# A helical minibinder on a WYL domain-containing protein

The starting design was a helical minibinder of 94 residues. Its first two helices lay against a strand, loop and strand of the target, a WYL domain-containing protein from a Gemmatimonadales bacterium, and later helices reached the edges of that site.

Target: MPEPRRTPVPLRTPQEMSNGERLVRAILERRAVRLIYQGLPREIEPHMVGLHEAGEPILVAYRTGGYSHSGELPGCRTFITTEIERVEESDAPFPRARSDFTDQFYSMLEIFAKV

Starting design: MSERELRERARRIRERRSGEFERYSRAFLETGRLPEPSGETSFRIRRAILSYLRILLHDREPLERTFPELAAGFDRSSGRFEEELERLARELEQ

Predicted structure:
Amino acid sequence: MPEPRRTPVPLRTPQEMSNGERLVRAILERRAVRLIYQGLPREIEPHMVGLHEAGEPILVAYRTGGYSHSGELPGCRTFITTEIERVEESDAPFPRARSDFTDQFYSMLEIFAKV
Amino acid sequence: MSERELRERARRIRERRSGEFERYSRAFLETGRLPEPSGETSFRIRRAILSYLRILLHDREPLERTFPELAAGFDRSSGRFEEELERLARELEQ
């Protein structure tokens, strides 16, 4: 078979989906993700992504595991999305928003997605 | 929204609001209080600043980069400023 060795694919960006787009999809599908955030892995259930009135793009997520700053308990946390190095999608679903999640506490100028 | 569009929009908002955020943050560091609201917009800005400071408090590295004097104040307070911030945020949400 004259199958050529794979020709290098044209230079397509690895950003066929951005971190933000992956988070929106995970929120809408209610799937857990793993973040690499400031060099450390975090296991989370993404609940809301949007733009804070201060101009920071924010992910609100329930942290279920991964590294934490020593002794931190599970609970809703915020992540500045521009500080996320990578979003690793998971097949693990979560059925509903965590009871301590309330979108109004976060002063969002615009919500891109929420559970 | 693409990441480029998101970053550009975020930058424009920060440029418009940075002076207000700096003023309110400094007032909090100096007095433990936010400036008194003078109308609905001022009340909304105070609520947004408290929410933003709570976000930064839970993510220490951005706090240190963005507001190093505020981060140092939180360190010197040994938890008192964090407790005050949470109390103020709850009061504004009532």

All structures and binding outcomes described here were computed, not measured. Each mutant carried one substitution in the binder and was compared with the incumbent, the best design up to that point.

## Helix 1 along the target's strands

I13N replaced an isoleucine that rested on the target's Leu51 and Gly55. The mutant was predicted to bind worse and could not be placed reliably on the target. A polar amide probably made a poor cover for this nonpolar patch.

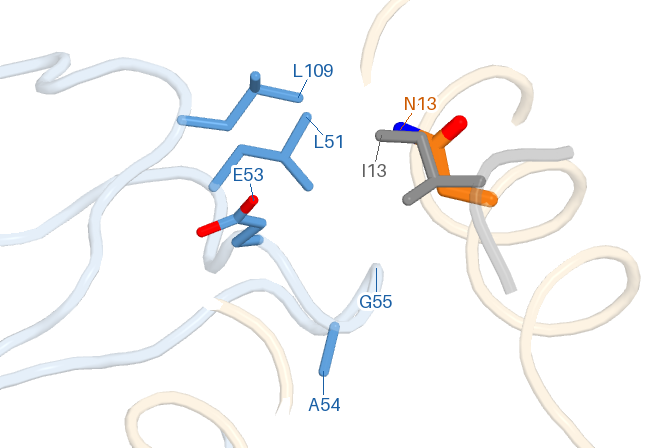
I13N near target Leu51 and Gly55, with the old side chain in gray, the new one in orange and target residues in blue. The close-ups each come from a single predicted structure, whose polar contacts are dashed; the text counts only contacts that most of the models share.

R14Y removed an arginine that lay against target Gly55, hydrogen-bonded to its backbone and formed a salt bridge with Glu56. Predicted binding was far worse, and the complex became uncertain. A stiff, neutral ring presumably could not reproduce the arginine's polar contacts.

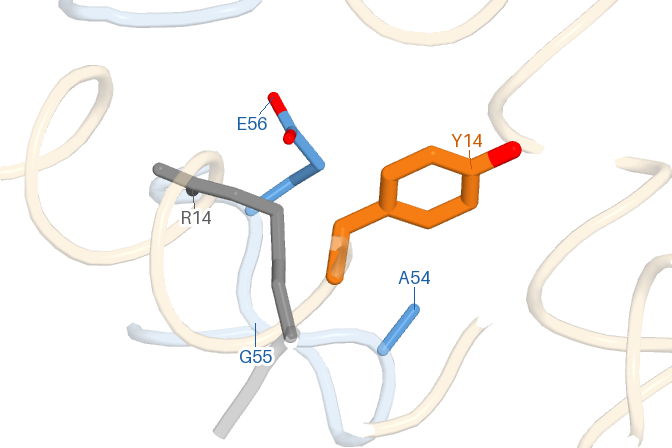
R14Y laid onto the earlier design's pose, beside target Ala54, Gly55 and Glu56.

A10R enlarged an alanine that only grazed the target's Leu51, Gly55 and Pro57. This mutant was predicted to bind worse, with no dependable placement. The helix may have passed too close to the target here to admit a long, charged side chain.

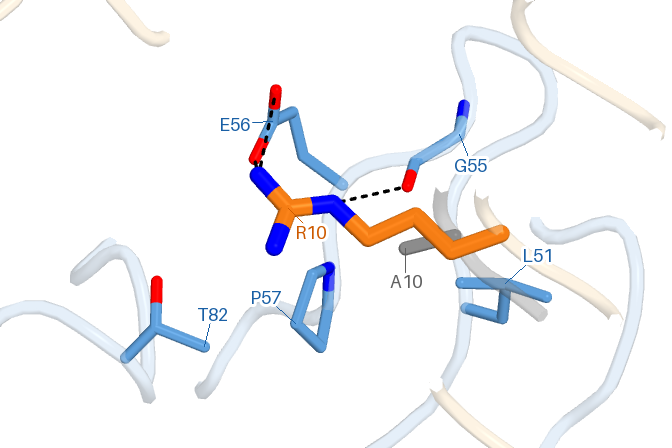
A10R with target Leu51, Gly55 and Pro57.

R17S shortened an arginine that hydrogen-bonded to the backbone of target Glu53. The prediction was for worse binding, and the docking was left in doubt. Serine was probably too short to reach the loop.

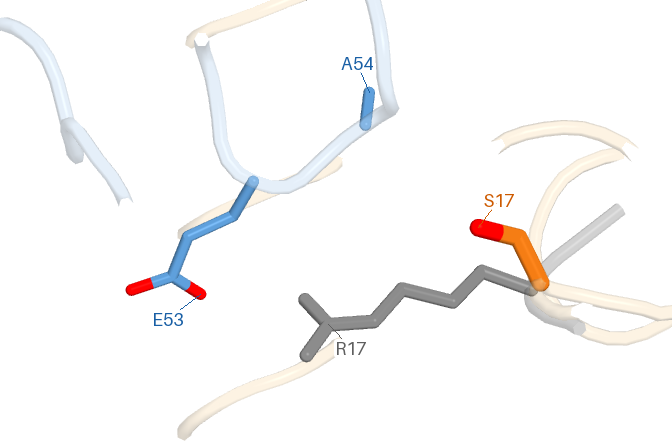
R17S beside target Glu53 and Ala54.

## Helix 3 and the rim of the site

P62I exchanged a helix 3 proline that leaned on the target's Ile80 and Glu83. The mutant was predicted to bind better and became the incumbent. Isoleucine touched the same residues, perhaps covering Ile80 more fully. Elsewhere, binder Arg7 gained a hydrogen bond to the backbone of target Thr82, and binder Arg17 shifted from the target's Glu53 to its Ala54.

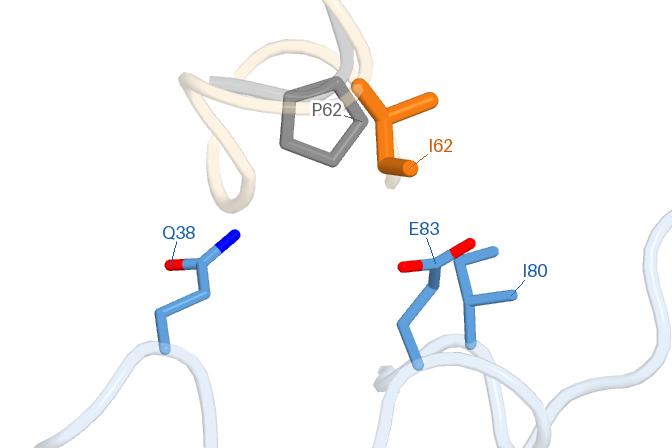
P62I with target Gln38, Ile80 and Glu83.

E61D trimmed the neighbouring glutamate, which lay against target Gln38. Predicted binding was essentially unchanged, so the substitution was not kept. Aspartate hardly reached Gln38, while binder Leu6 picked up a contact with target Thr82. The Gln38 contact seemed to contribute little.

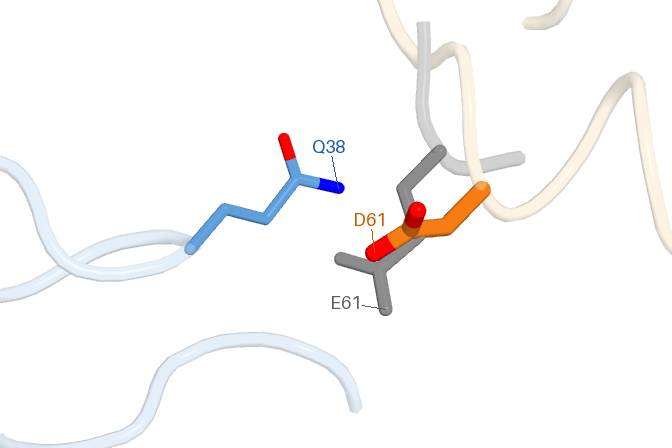
E61D beside target Gln38.

R7Y, back on helix 1, replaced the arginine that touched target Thr82 and bonded to its backbone. The mutant was predicted to bind about as well as the incumbent, which stayed. Tyrosine lost the hydrogen bond but lay across the target's Pro57 and Thr82. Binder Glu3 gained contacts with target Ser18 and Gly20, and binder Ile13 lost one with target Leu109, so gains and losses may have cancelled.

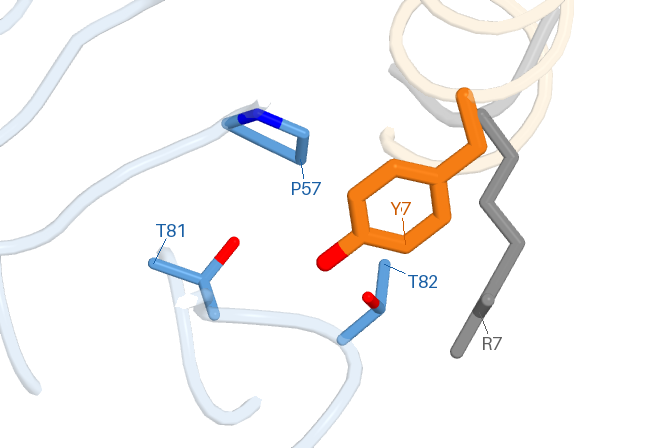
R7Y with target Pro57, Thr81 and Thr82.

## Both sides of the target's Glu53–Ala54 loop

R14E reversed the charge of the arginine that lay on target Gly55 and bonded to its backbone. The mutant was predicted to bind far worse, and no trustworthy complex emerged. Glutamate could not donate that hydrogen bond and was probably repelled by the target's Glu56.

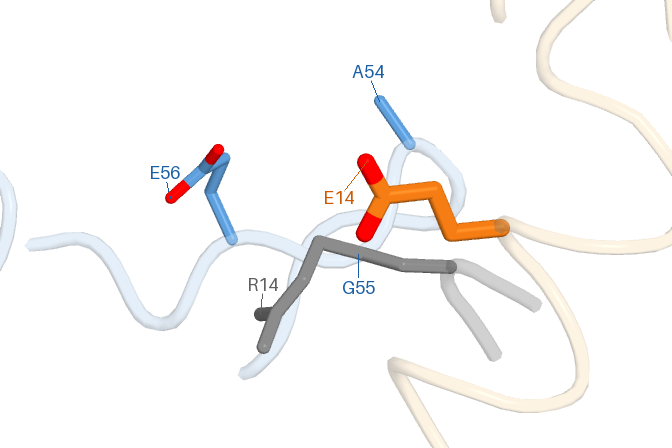
R14E near target Ala54, Gly55 and Glu56.

Y52A removed a helix 2 ring that covered the target's Ala54 and Glu56. Predicted binding fell sharply, and the binder's position became uncertain. A methyl group likely left that surface uncovered.

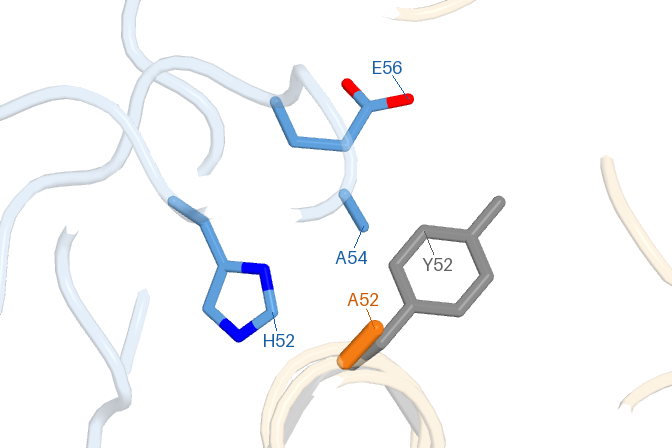
Y52A with target His52, Ala54 and Glu56.

R14G deleted the side chain that met target Gly55 and its backbone. The result was far worse predicted binding, without a reliable arrangement. Glycine can also loosen a helix, but poor results with a ring, an acid and no side chain together suggested a need for arginine's reach and hydrogen bonding.

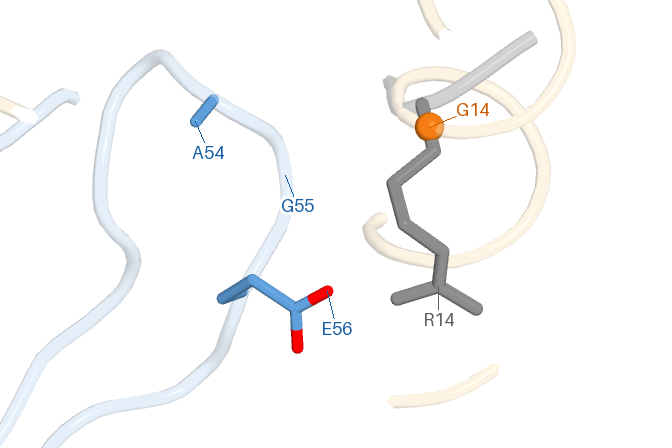
R14G beside target Ala54, Gly55 and Glu56.

S51L replaced a helix 2 serine that nestled against the target's His52 and Tyr106, hydrogen-bonding to the former and to the backbone of the latter. This mutant was predicted to bind far worse and had no convincing placement. Leucine lacked the hydroxyl and was probably too bulky for the niche.

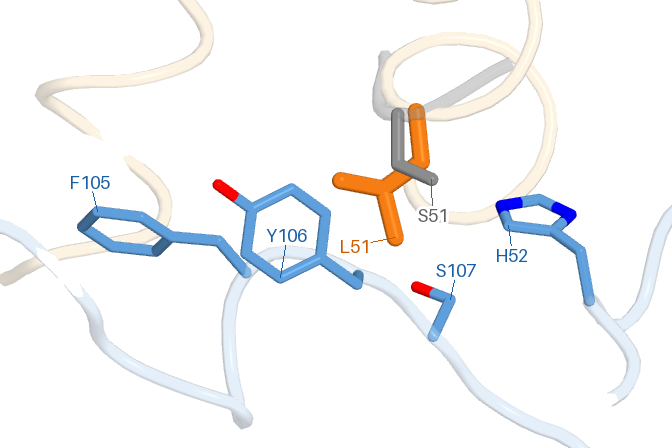
S51L laid onto the earlier design's pose, with target His52, Phe105, Tyr106 and Ser107.

A48I enlarged an alanine that touched target Glu53 and made a hydrogen bond through its own backbone to target Ser107. The mutant was predicted to bind far better and took over as the incumbent. Isoleucine spanned both Glu53 and Ala54 of the target, apparently filling space that alanine had left open, though the Ser107 bond was no longer seen.

The surrounding contacts rearranged. Binder Tyr52 gained a hydrogen bond to target Glu56, and binder Arg17 moved its hydrogen bond from the Ala54 backbone back to that of Glu53. The binder's Phe21 and Ser51 lost close contact with target Ala54 and His52, respectively.

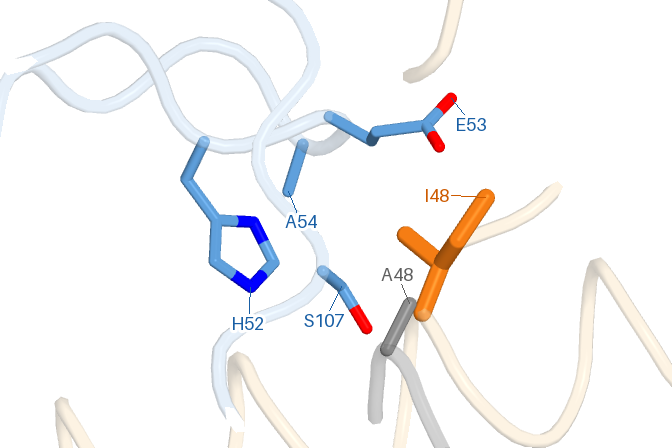
A48I with target His52, Glu53, Ala54 and Ser107.

## The faces of helices 1 and 2

I55H altered a helix 2 isoleucine seated among the target's His52, Ile58, Thr78 and Ile80. Binding was predicted to be far worse, and the pose could not be trusted. A flat, polar imidazole probably fitted badly in this largely nonpolar hollow.

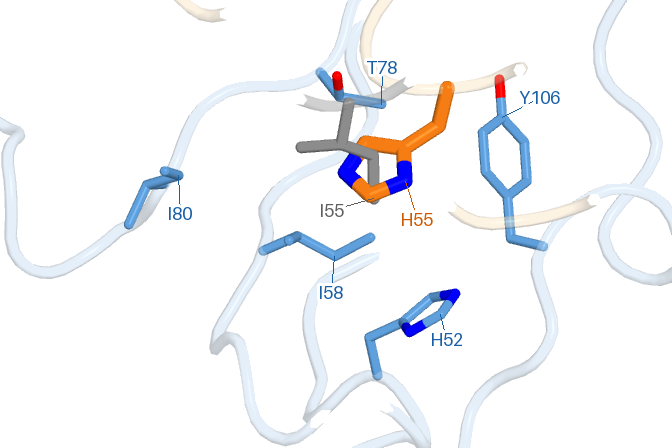
I55H among target His52, Ile58, Thr78 and Ile80.

R9Y replaced a helix 1 arginine that lay along target Leu51 and formed a salt bridge with Glu110. The mutant was predicted to bind much worse, with its placement unresolved. Tyrosine could offer nonpolar surface but no positive charge, which may explain the loss.

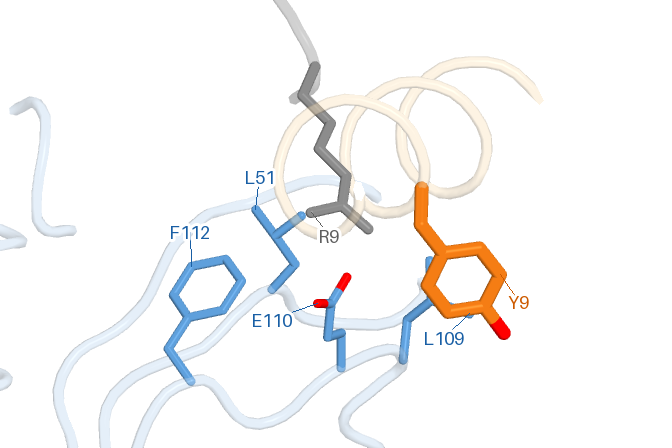
R9Y laid onto the earlier design's pose, near target Leu51, Glu110 and Phe112.

F43Q changed a helix 2 phenylalanine that had no consistent contact with the target. The mutant was predicted to bind better and became the incumbent. Glutamine made no lasting contact either, and binder Arg14 lost its salt bridge with target Glu56, a pairing that came and went between models. The contacts did not explain the gain.

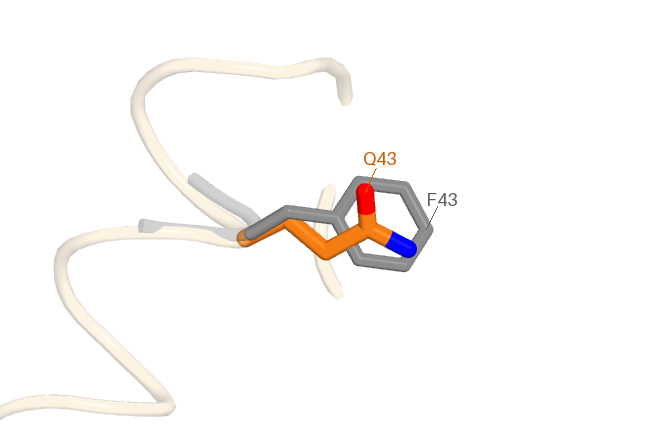
F43Q, with no target residue close enough to be drawn.

Y52I put a branched aliphatic group in place of the tyrosine that covered target Ala54 and Glu56 and now hydrogen-bonded to Glu56. Predicted binding was far worse, and no clear binding mode remained. Hydrophobicity alone did not appear to replace the ring's breadth and hydroxyl.

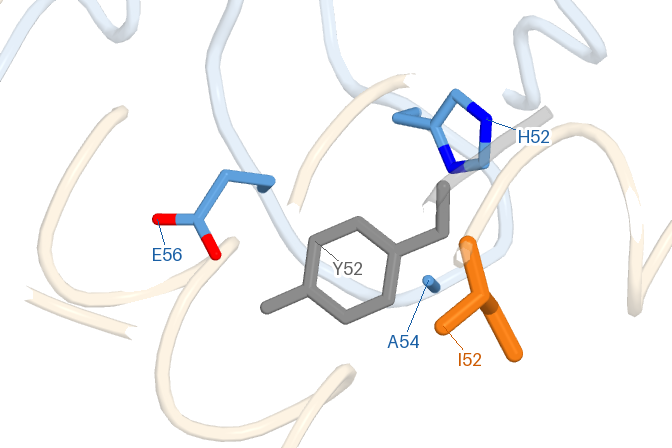
Y52I laid onto the earlier design's pose, with target His52, Ala54 and Glu56.

## The end of helix 2, its middle and helix 5

H58Q exchanged a histidine near the end of helix 2 that rested against target Arg77. This mutant was predicted to bind better and was carried forward as the incumbent. Glutamine kept that contact, bonded to Arg77 through its own backbone, and hydrogen-bonded to both the backbone and side chain of target Thr78. Its flexible amide seemed better able than the ring to reach the polar groups of this strand.

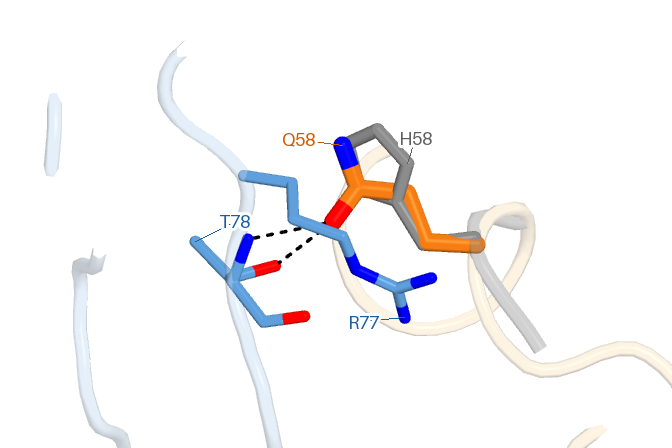
H58Q beside target Arg77 and Thr78.

Y52N substituted a small amide for the tyrosine that lay over target Ala54 and bonded to Glu56. The mutant was predicted to bind far worse, and its docking was uncertain. With alanine, isoleucine and asparagine all faring poorly, the position appeared to need tyrosine's size and reach, although ring and hydroxyl were never tested separately.

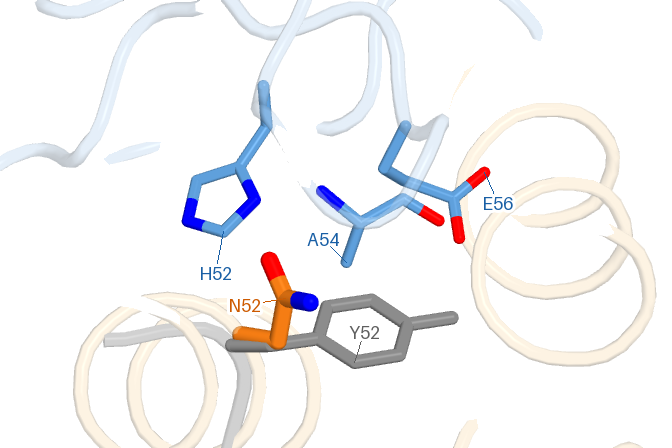
Y52N laid onto the earlier design's pose, with target His52, Ala54 and Glu56.

E93R reversed the charge of a helix 5 glutamate that touched target Phe105. Predicted binding stayed much the same, and the incumbent was retained. Arginine touched Phe105 too, and binder Glu3 gained a contact with target Ser18. Charge seemed to matter little at this edge.

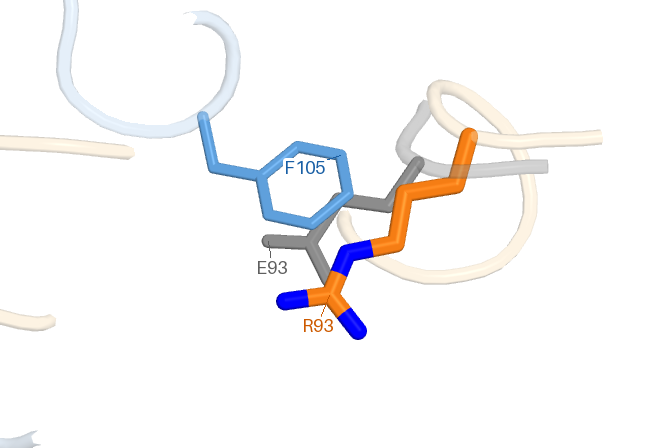
E93R beside target Phe105.

## The assembled interface

The best design combined F43Q/A48I/H58Q/P62I. It was predicted to bind far better than the starting design, with a confidently modelled interface.

Final design: MSERELRERARRIRERRSGEFERYSRAFLETGRLPEPSGETSQRIRRIILSYLRILLQDREILERTFPELAAGFDRSSGRFEEELERLARELEQ

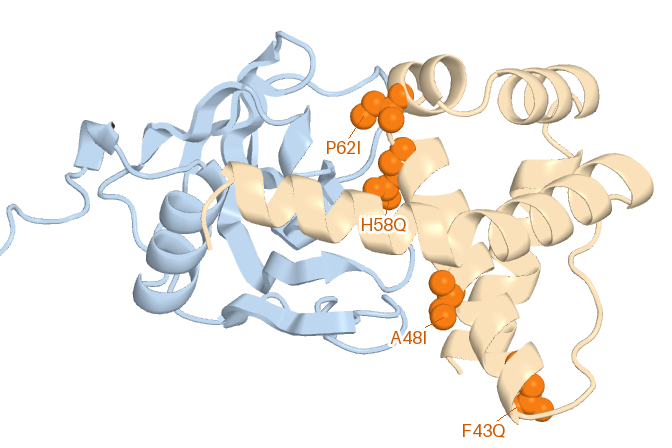
The final complex, with the target in pale blue, the binder in pale orange and the side chains that differ from the start as orange spheres.

The predictions favored a binder that enclosed the target's stretch from Leu51 to Ile58 between two helices. On helix 1, they favored arginines at 9, 14 and 17, facing target Glu110, the Gly55 backbone and Glu53, respectively. Nonpolar Ile13 and small Ala10 suited the surface around target Leu51.

On helix 2, the models preferred isoleucine at 48 over the target's loop, a small hydroxyl at 51 by target His52, tyrosine at 52 over target Ala54 and Glu56, and isoleucine at 55 in the hollow by target Ile58. Glutamine at 58 suited the target's Arg77 and Thr78, and isoleucine at 62 on helix 3 suited its Ile80. Glutamine at 43 was favored for reasons the interface did not reveal.

Binder positions 7, 61 and 93 tolerated the substitutions tried. The predictions argued against removing the arginines at 9, 14 or 17, adding bulk at 10 or 51, shrinking Tyr52, or putting polar groups at 13 or 55.